The binder covers a patch of a DUF2200 domain-containing protein from the Terrabacteria group, where two helices and the loop between them present a mix of acidic, polar and aliphatic side chains. All structures and binding effects described here are computed predictions, not measurements.

Target sequence: MTNNEKLFNMPFSKIYDLYVKKVERKNQDKAKINELLFWLYGYESDSIDQLVNSDITLEAFISQAPNKNESRHLIKGVICGVRIEEIKDPMYQEIRYLDKVIDELAKGRDINKIKRKKD

Starting binder, a nanobody: EVQLVESGGGLVQPGGSLRLSCAASGFNFSGAFMSWVRQAPGKGLEWIGRILSPKFLKYNPSLESLVTISRDNSKNTLYLQMNSLRAEDTATYYCARASYGWYSDNPGALKYWGQGTTVTVSS

The two are predicted to dock like this:
Amino acid sequence: MTNNEKLFNMPFSKIYDLYVKKVERKNQDKAKINELLFWLYGYESDSIDQLVNSDITLEAFISQAPNKNESRHLIKGVICGVRIEEIKDPMYQEIRYLDKVIDELAKGRDINKIKRKKD
Amino acid sequence: EVQLVESGGGLVQPGGSLRLSCAASGFNFSGAFMSWVRQAPGKGLEWIGRILSPKFLKYNPSLESLVTISRDNSKNTLYLQMNSLRAEDTATYYCARASYGWYSDNPGALKYWGQGTTVTVSS
């Protein structure tokens, strides 16, 4: 199993918990995680609550998303040692979009700037 | 430890309806995506759909008009309602679930299976 396949198969519940810990360690509001998930993938908070208590994988969470925001393709830069716009595997790229916006939230960036907009 | 037991199969006339049940035990049913799969005689596995809740319910598009998947978490039971049955719906019907790690619409990714219940549509 490749490193990408291990990541794809990771429980979403585990990833969400890691995101909460990262954001709160930096004194940022964890409620903004759900706001970003709504912007990025269309999940409302009650849906996220249900899914974090389920066995859904990270890959399934993304592939089953109600609405993937087209502005997510404007998310660029380096995260976890890779440049997002150079990623060839579409699922791996989706995961790195998510990682990038959570990292920006943890670093205290204004959520309205994290939510990329077309000009 | 994980047990899935299907019931409700049998002989039904064309145009008839049938409701299948799957009794589940040995795991946290309410947190698990559950799937229905069927296998017609001499054919491969055909994924029917999967459900966590009414909000997270997906069907095989070719079967969506024929079936309804539901569940009752208080009874640890998964259901498959089939209507307007045709001879080509004759198959063994299985309930199944994935473990953590991998889940897809591919039946090959499902780890835990029931024994199946046979539905025969014949006049």

Numbering is sequential along each chain, with no antibody scheme. At the start, binder G31 and F33 in CDR1 hydrogen-bond through their backbones to target D55, and F33 rests on target I56. In CDR2, binder L52 touches target S54, and F56 covers target S47, Q50 and L51. Binder R50, S53 and K55 hydrogen-bond to target Q64, Q50 and S47 respectively, with K55 also pairing with target D46. In CDR3, binder R97 forms a salt bridge with target D55, W102 meets target N9, and Y103 meets target A60. Each trial edits the best binder so far, called the parent, and is compared with it.

Trial 1. A quick pass on G31->Y and W102->S predicts that the pair helps binding. Y31 keeps the backbone hydrogen bond with target D55 and adds a ring against target N53 and S54, where glycine has no side chain to offer. S102 gives up the contact with target N9 and only grazes target T57. The new packing may outweigh that loss, though neither edit is tested alone. Both are carried forward.

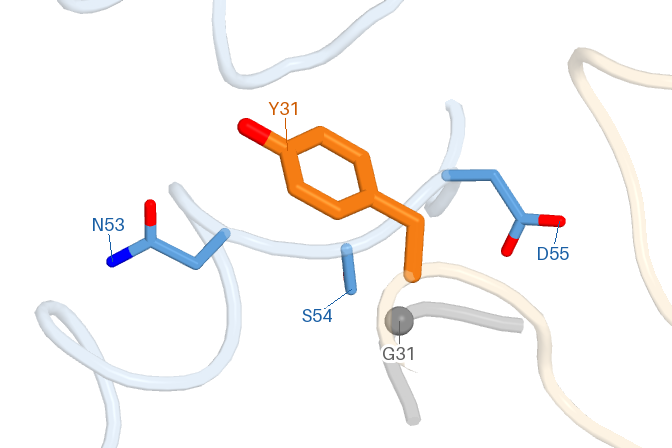
G31->Y beside target N53, S54 and D55, with the old side chain gray, the new one orange and the target residues blue. The close-ups each come from a single predicted structure, whose polar contacts are dashed; the text goes by what most predictions agree on, which may be fewer bonds.

Trial 2. The binder is modified through A32->N and S102->H, and its predicted affinity falls sharply. In the parent, A32 in CDR1 brushes target D55, and S102 brushes target T57. The variant cannot be placed reliably, so crowding at position 32 is only a possible cause. The parent stays.

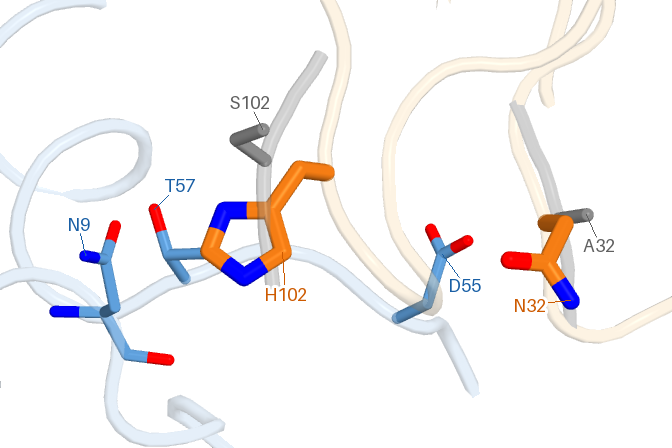
A32->N and S102->H, laid onto the parent's pose, with target N9, D55 and T57.

Trial 3. Modelled binding after A32->H and L52->K is much weaker. A ring replaces the methyl group near target D55, and a charge replaces the leucine lying on target S54. Either could disturb the fit against the loop, but there is no trustworthy bound structure to check. Neither edit is kept.

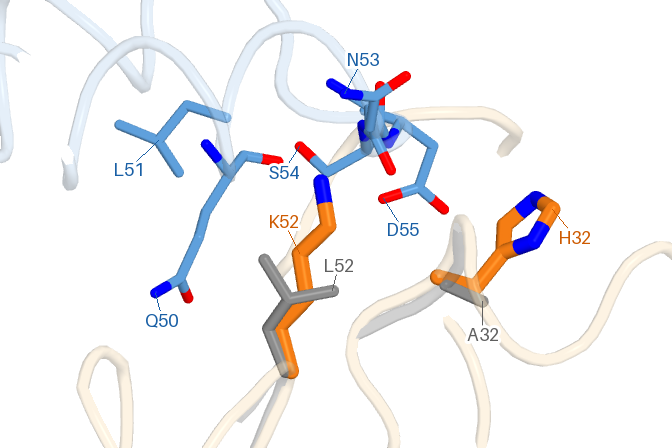
A32->H and L52->K, laid onto the parent's pose, with target Q50, L51 and N53 to D55.

Trial 4. The computed binding call for K55->N and R97->H is a large loss. The parent's K55 hydrogen-bonds to target S47, and its R97 pairs with target D55. Shorter, largely neutral side chains may serve this acidic surface less well, although the variant's placement is too uncertain to show it. The parent stands.

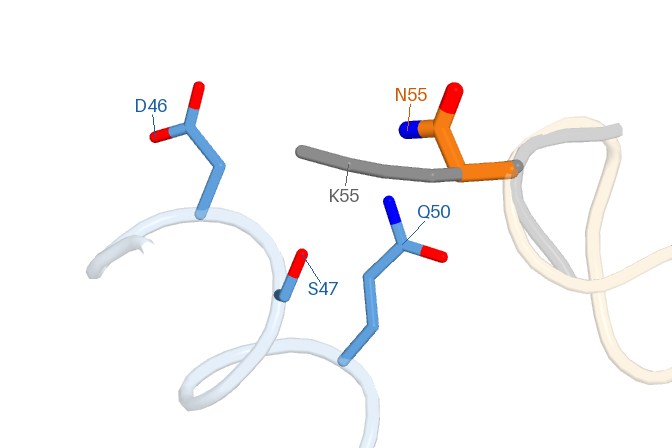
K55->N, laid onto the parent's pose, with target D46, S47 and Q50.

Trial 5. Scoring R97->K and Y103->I suggests better predicted binding. K97 stays positive but loses the salt bridge, scarcely reaching target D55. I103 covers target I56, A60 and Q64 as the tyrosine does, with a smaller, wholly nonpolar side chain. Elsewhere, binder K55 settles against target S47 and binder Y100 against target N9. A better overall seating may explain the gain, which belongs to the pair. This variant becomes the parent.

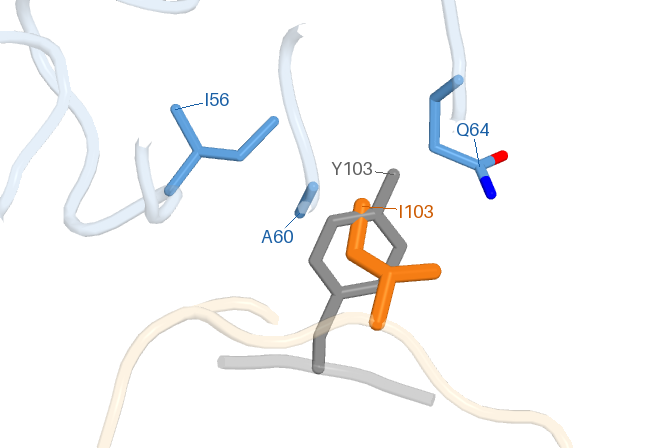
Y103->I with target I56, A60 and Q64.

Trial 6. On a quick pass, Y31->H and L52->N seem to hurt modelled binding badly. The parent's Y31 hydrogen-bonds to target N53 and joins binder L52 in covering target S54. More polar replacements plausibly weaken this shared packing, but the variant finds no convincing position on the target. Both edits are dropped.

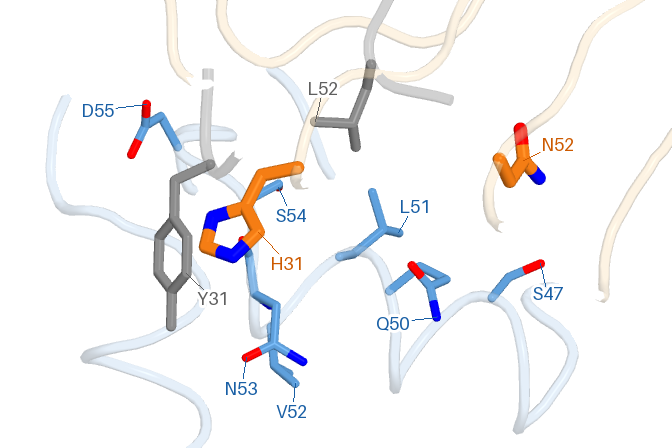
Y31->H and L52->N with target S47 and Q50 to D55.

Trial 7. With A32->F and I103->W, the binder's expected affinity falls. F32 now presses on target D55, and binder Y31 gains hydrogen bonds to target S13 and the backbone of S54. However, W103 loses target I56 while keeping A60 and Q64, and binder K55 no longer rests on target S47. The added bulk may shift the binder at a cost that the new contacts do not repay. The parent is retained.

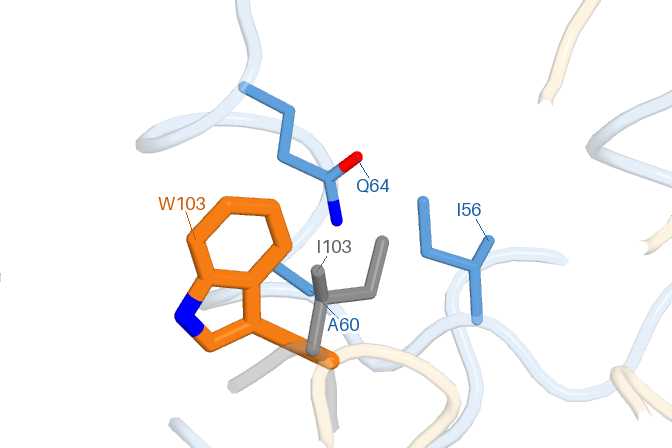
I103->W with target I56, A60 and Q64.

Trial 8. Predicted binding after F56->L and I103->M is far weaker. Where the phenyl ring spans target S47, Q50 and L51, leucine reaches only L51. M103 loses target A60 but adds a backbone hydrogen bond to target Q64, and binder K55 loses its packing with target S47. Thinner coverage of both helices is a likely cause. The parent stays.

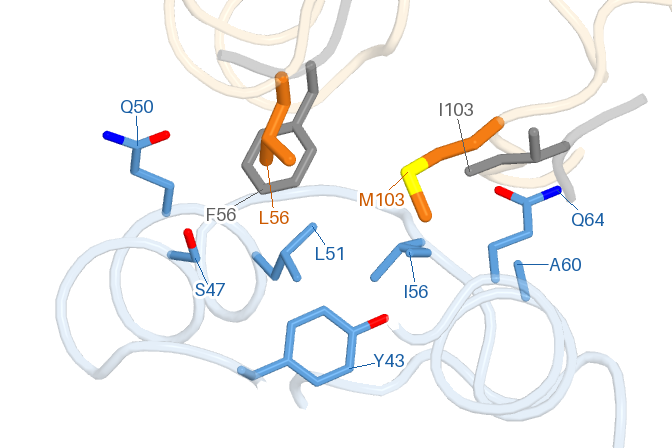
F56->L and I103->M with target S47, Q50, L51, I56, A60 and Q64.

Trial 9. For Y100->Q and G101->N in CDR3, the predicted binding call is a heavy loss. The parent's Y100 lies against target M1 and N9, while G101 makes backbone-to-backbone hydrogen bonds with target D55 and T57. So close an approach may leave no room for a side chain at 101, an inference made without a dependable model of the variant complex. Neither edit goes forward.

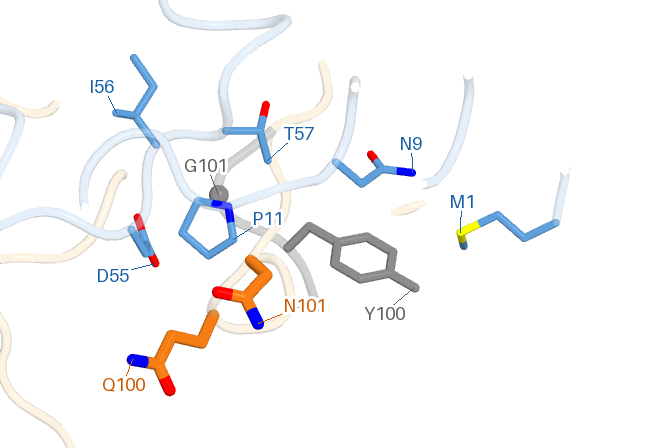
Y100->Q and G101->N with target M1, N9, P11 and D55 to T57.

Trial 10. Scoring L52->M and F56->H points to much poorer modelled binding. Flexible methionine replaces the leucine on target S54, and a smaller, polar ring replaces the phenyl over target S47, Q50 and L51. The hydrophobic face of CDR2 probably suffers, though no clear binding mode emerges. The parent is unchanged.

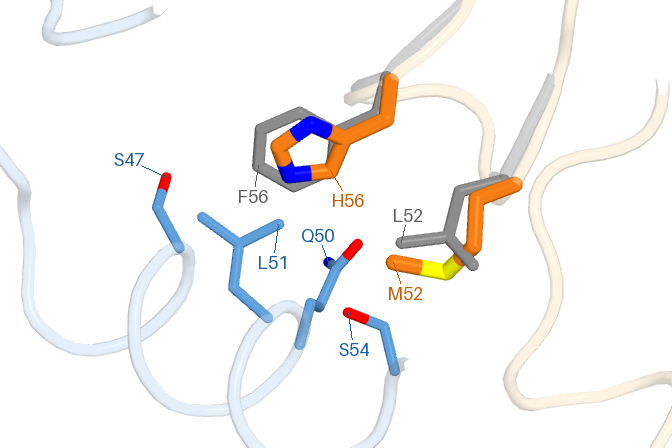
L52->M and F56->H, laid onto the parent's pose, with target S47, Q50, L51 and S54.

Trial 11. A quick pass on R50->L and F56->W predicts severe harm to binding. Binder R50 only skims target Q64 in the parent, whereas F56 lies across the helix bearing target L51. Tryptophan may be too large there, or the arginine may matter indirectly; the variant's pose is too doubtful to tell. Both edits are set aside.

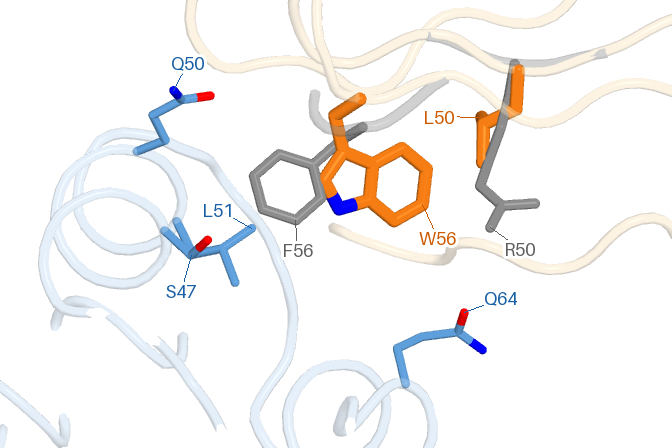
R50->L and F56->W, laid onto the parent's pose, with target S47, Q50, L51 and Q64.

Trial 12. The binder takes Y31->T and I103->S, and its computed affinity holds about steady. T31 keeps the backbone bond with target D55 and still touches target N53, but loses the hydrogen bond there and the packing on target S54. S103 stays on target A60 and trades target I56 and Q64 for hydrogen bonds to target E59. Binder F33 also gains a backbone bond to target D55, so polar gains may offset lost packing. The parent stays.

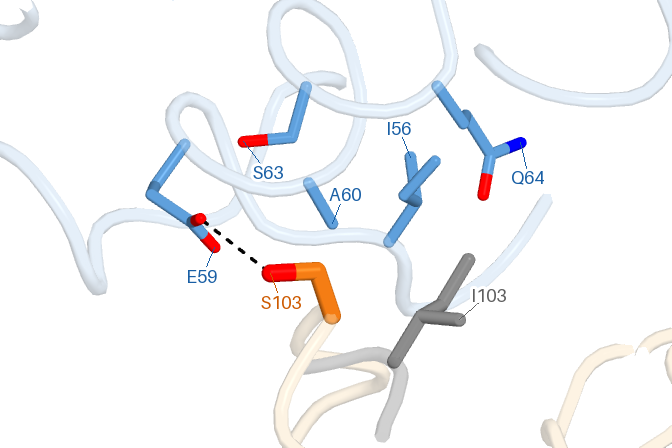
I103->S with target I56, E59, A60, S63 and Q64.

Trial 13. Expected binding after Y100->N and I103->N is about the same. Position 100 moves from target M1 and N9 to target T57, and N103 retains only target Q64. Binder Y31 adds a hydrogen bond to the backbone of target S54 and packing against target D55, which may compensate. The edits are not kept.

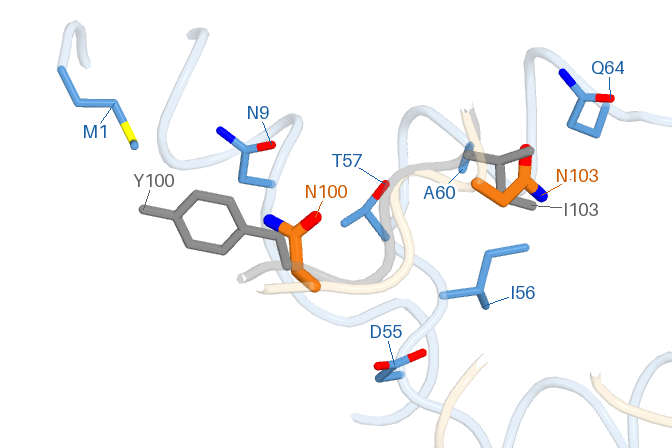
Y100->N and I103->N with target M1, N9, D55 to T57, A60 and Q64.

Trial 14. The modelled binding call for Y100->K and S102->W is a gain. K100 leaves target M1 and N9 and sits just within reach of target D55 and T57. W102 spreads over target E59, A60, S63 and Q64, a helix face that serine hardly reaches. Binder F33 shifts from target I56 to L51, binder L52 gains target Q50, and binder K55 lets go of target D46 and S47. The broad indole looks useful, but the starting design also has W102, there against target N9, so its value probably depends on its neighbours. Both edits enter the parent.

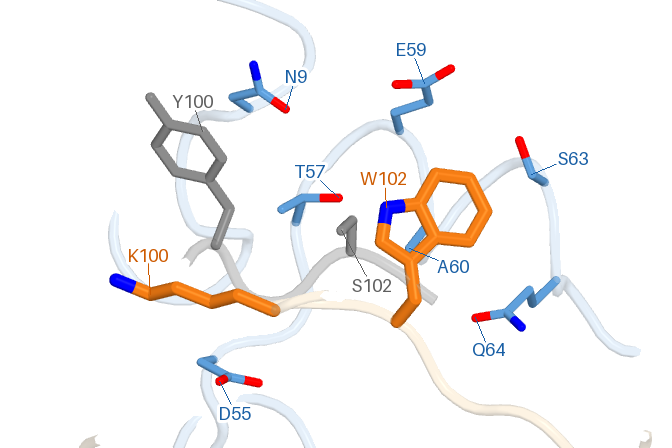
Y100->K and S102->W with target N9, D55, T57, E59, A60, S63 and Q64.

Trial 15. Scoring Y31->N and F56->L suggests poorer predicted binding. N31 holds target S54 and D55 but loses target N53. L56 touches the same residues as the phenylalanine, while binder L52 slips off target Q50. The smaller side chains presumably bury less surface than the rings. The parent stands.

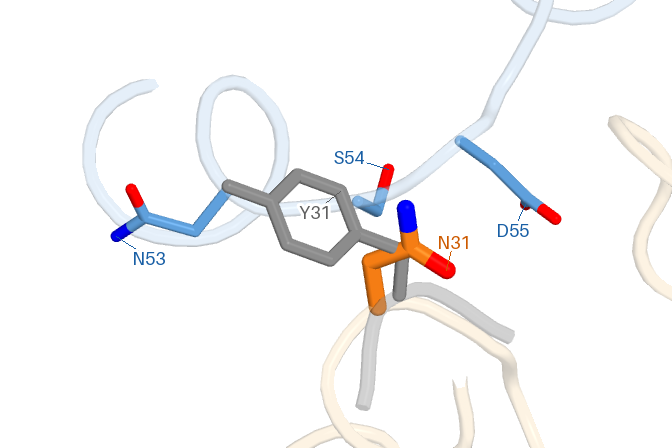
Y31->N with target N53, S54 and D55.

Trial 16. At a quick pass, Y31->T and I103->L appear to hurt computed binding greatly. T31 keeps its backbone bond with target D55 but stops packing there. L103 touches target A60 in place of target I56 and loses the backbone bond to target Q64. Binder F33 and L52 leave target L51 and Q50, although binder K55 regains target D46 and S47. Since Y31->T is part of a neutral pair in trial 12, the leucine or the changed parent may account for the difference. Neither edit is kept.

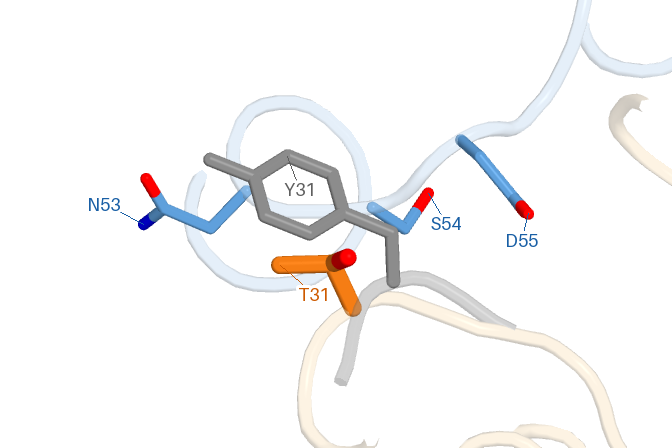
Y31->T with target N53, S54 and D55.

Trial 17. The binder is modified through G101->Y and W102->S, and its predicted affinity drops steeply. The edits put a large ring where the backbone bonds to target D55 and T57, and remove the indole from target E59, A60, S63 and Q64. Both could plausibly do harm, but no credible complex is obtained. The parent stays.

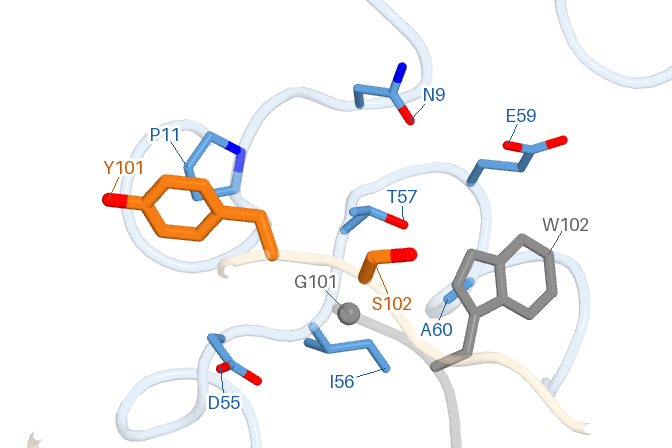
G101->Y and W102->S with target N9, P11, D55 to T57, E59 and A60.

The best design overall is that of trial 14, predicted to bind far better than the start and modelled with a confident interface. It carries G31->Y, R97->K, Y100->K and Y103->I, with position 102 back at tryptophan.

Final sequence: EVQLVESGGGLVQPGGSLRLSCAASGFNFSYAFMSWVRQAPGKGLEWIGRILSPKFLKYNPSLESLVTISRDNSKNTLYLQMNSLRAEDTATYYCAKASKGWISDNPGALKYWGQGTTVTVSS

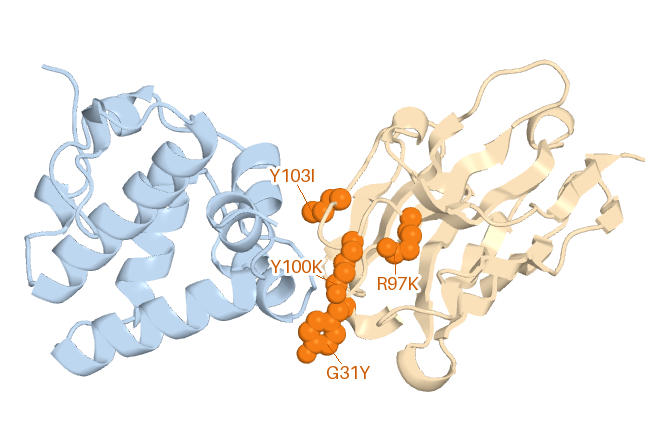
The whole final complex, with the target pale blue, the binder pale orange and the side chains that differ from the start as orange spheres.

The predictions favor a binder that holds the target's loop through backbone hydrogen bonds and covers the flanking helices with broad, mostly nonpolar side chains. Because the edits come in pairs, each preference is an inference. At the loop, this means tyrosine at binder position 31 over target N53 to D55, and glycine at 101 against target D55 and T57. Around target S47 to S54, it means binder F33, L52 and F56, with binder S53 hydrogen-bonding to target Q50. On the other helix, it means binder W102 across target E59, A60, S63 and Q64, with binder I103 reaching target I56.

Small polar residues at binder 103 appear tolerable while 102 is serine, and lysines serve at 97 and 100 without salt bridges to the target. The predictions argue against enlarging binder A32 or G101, replacing binder L52 or F56, and putting tryptophan, methionine or leucine at 103.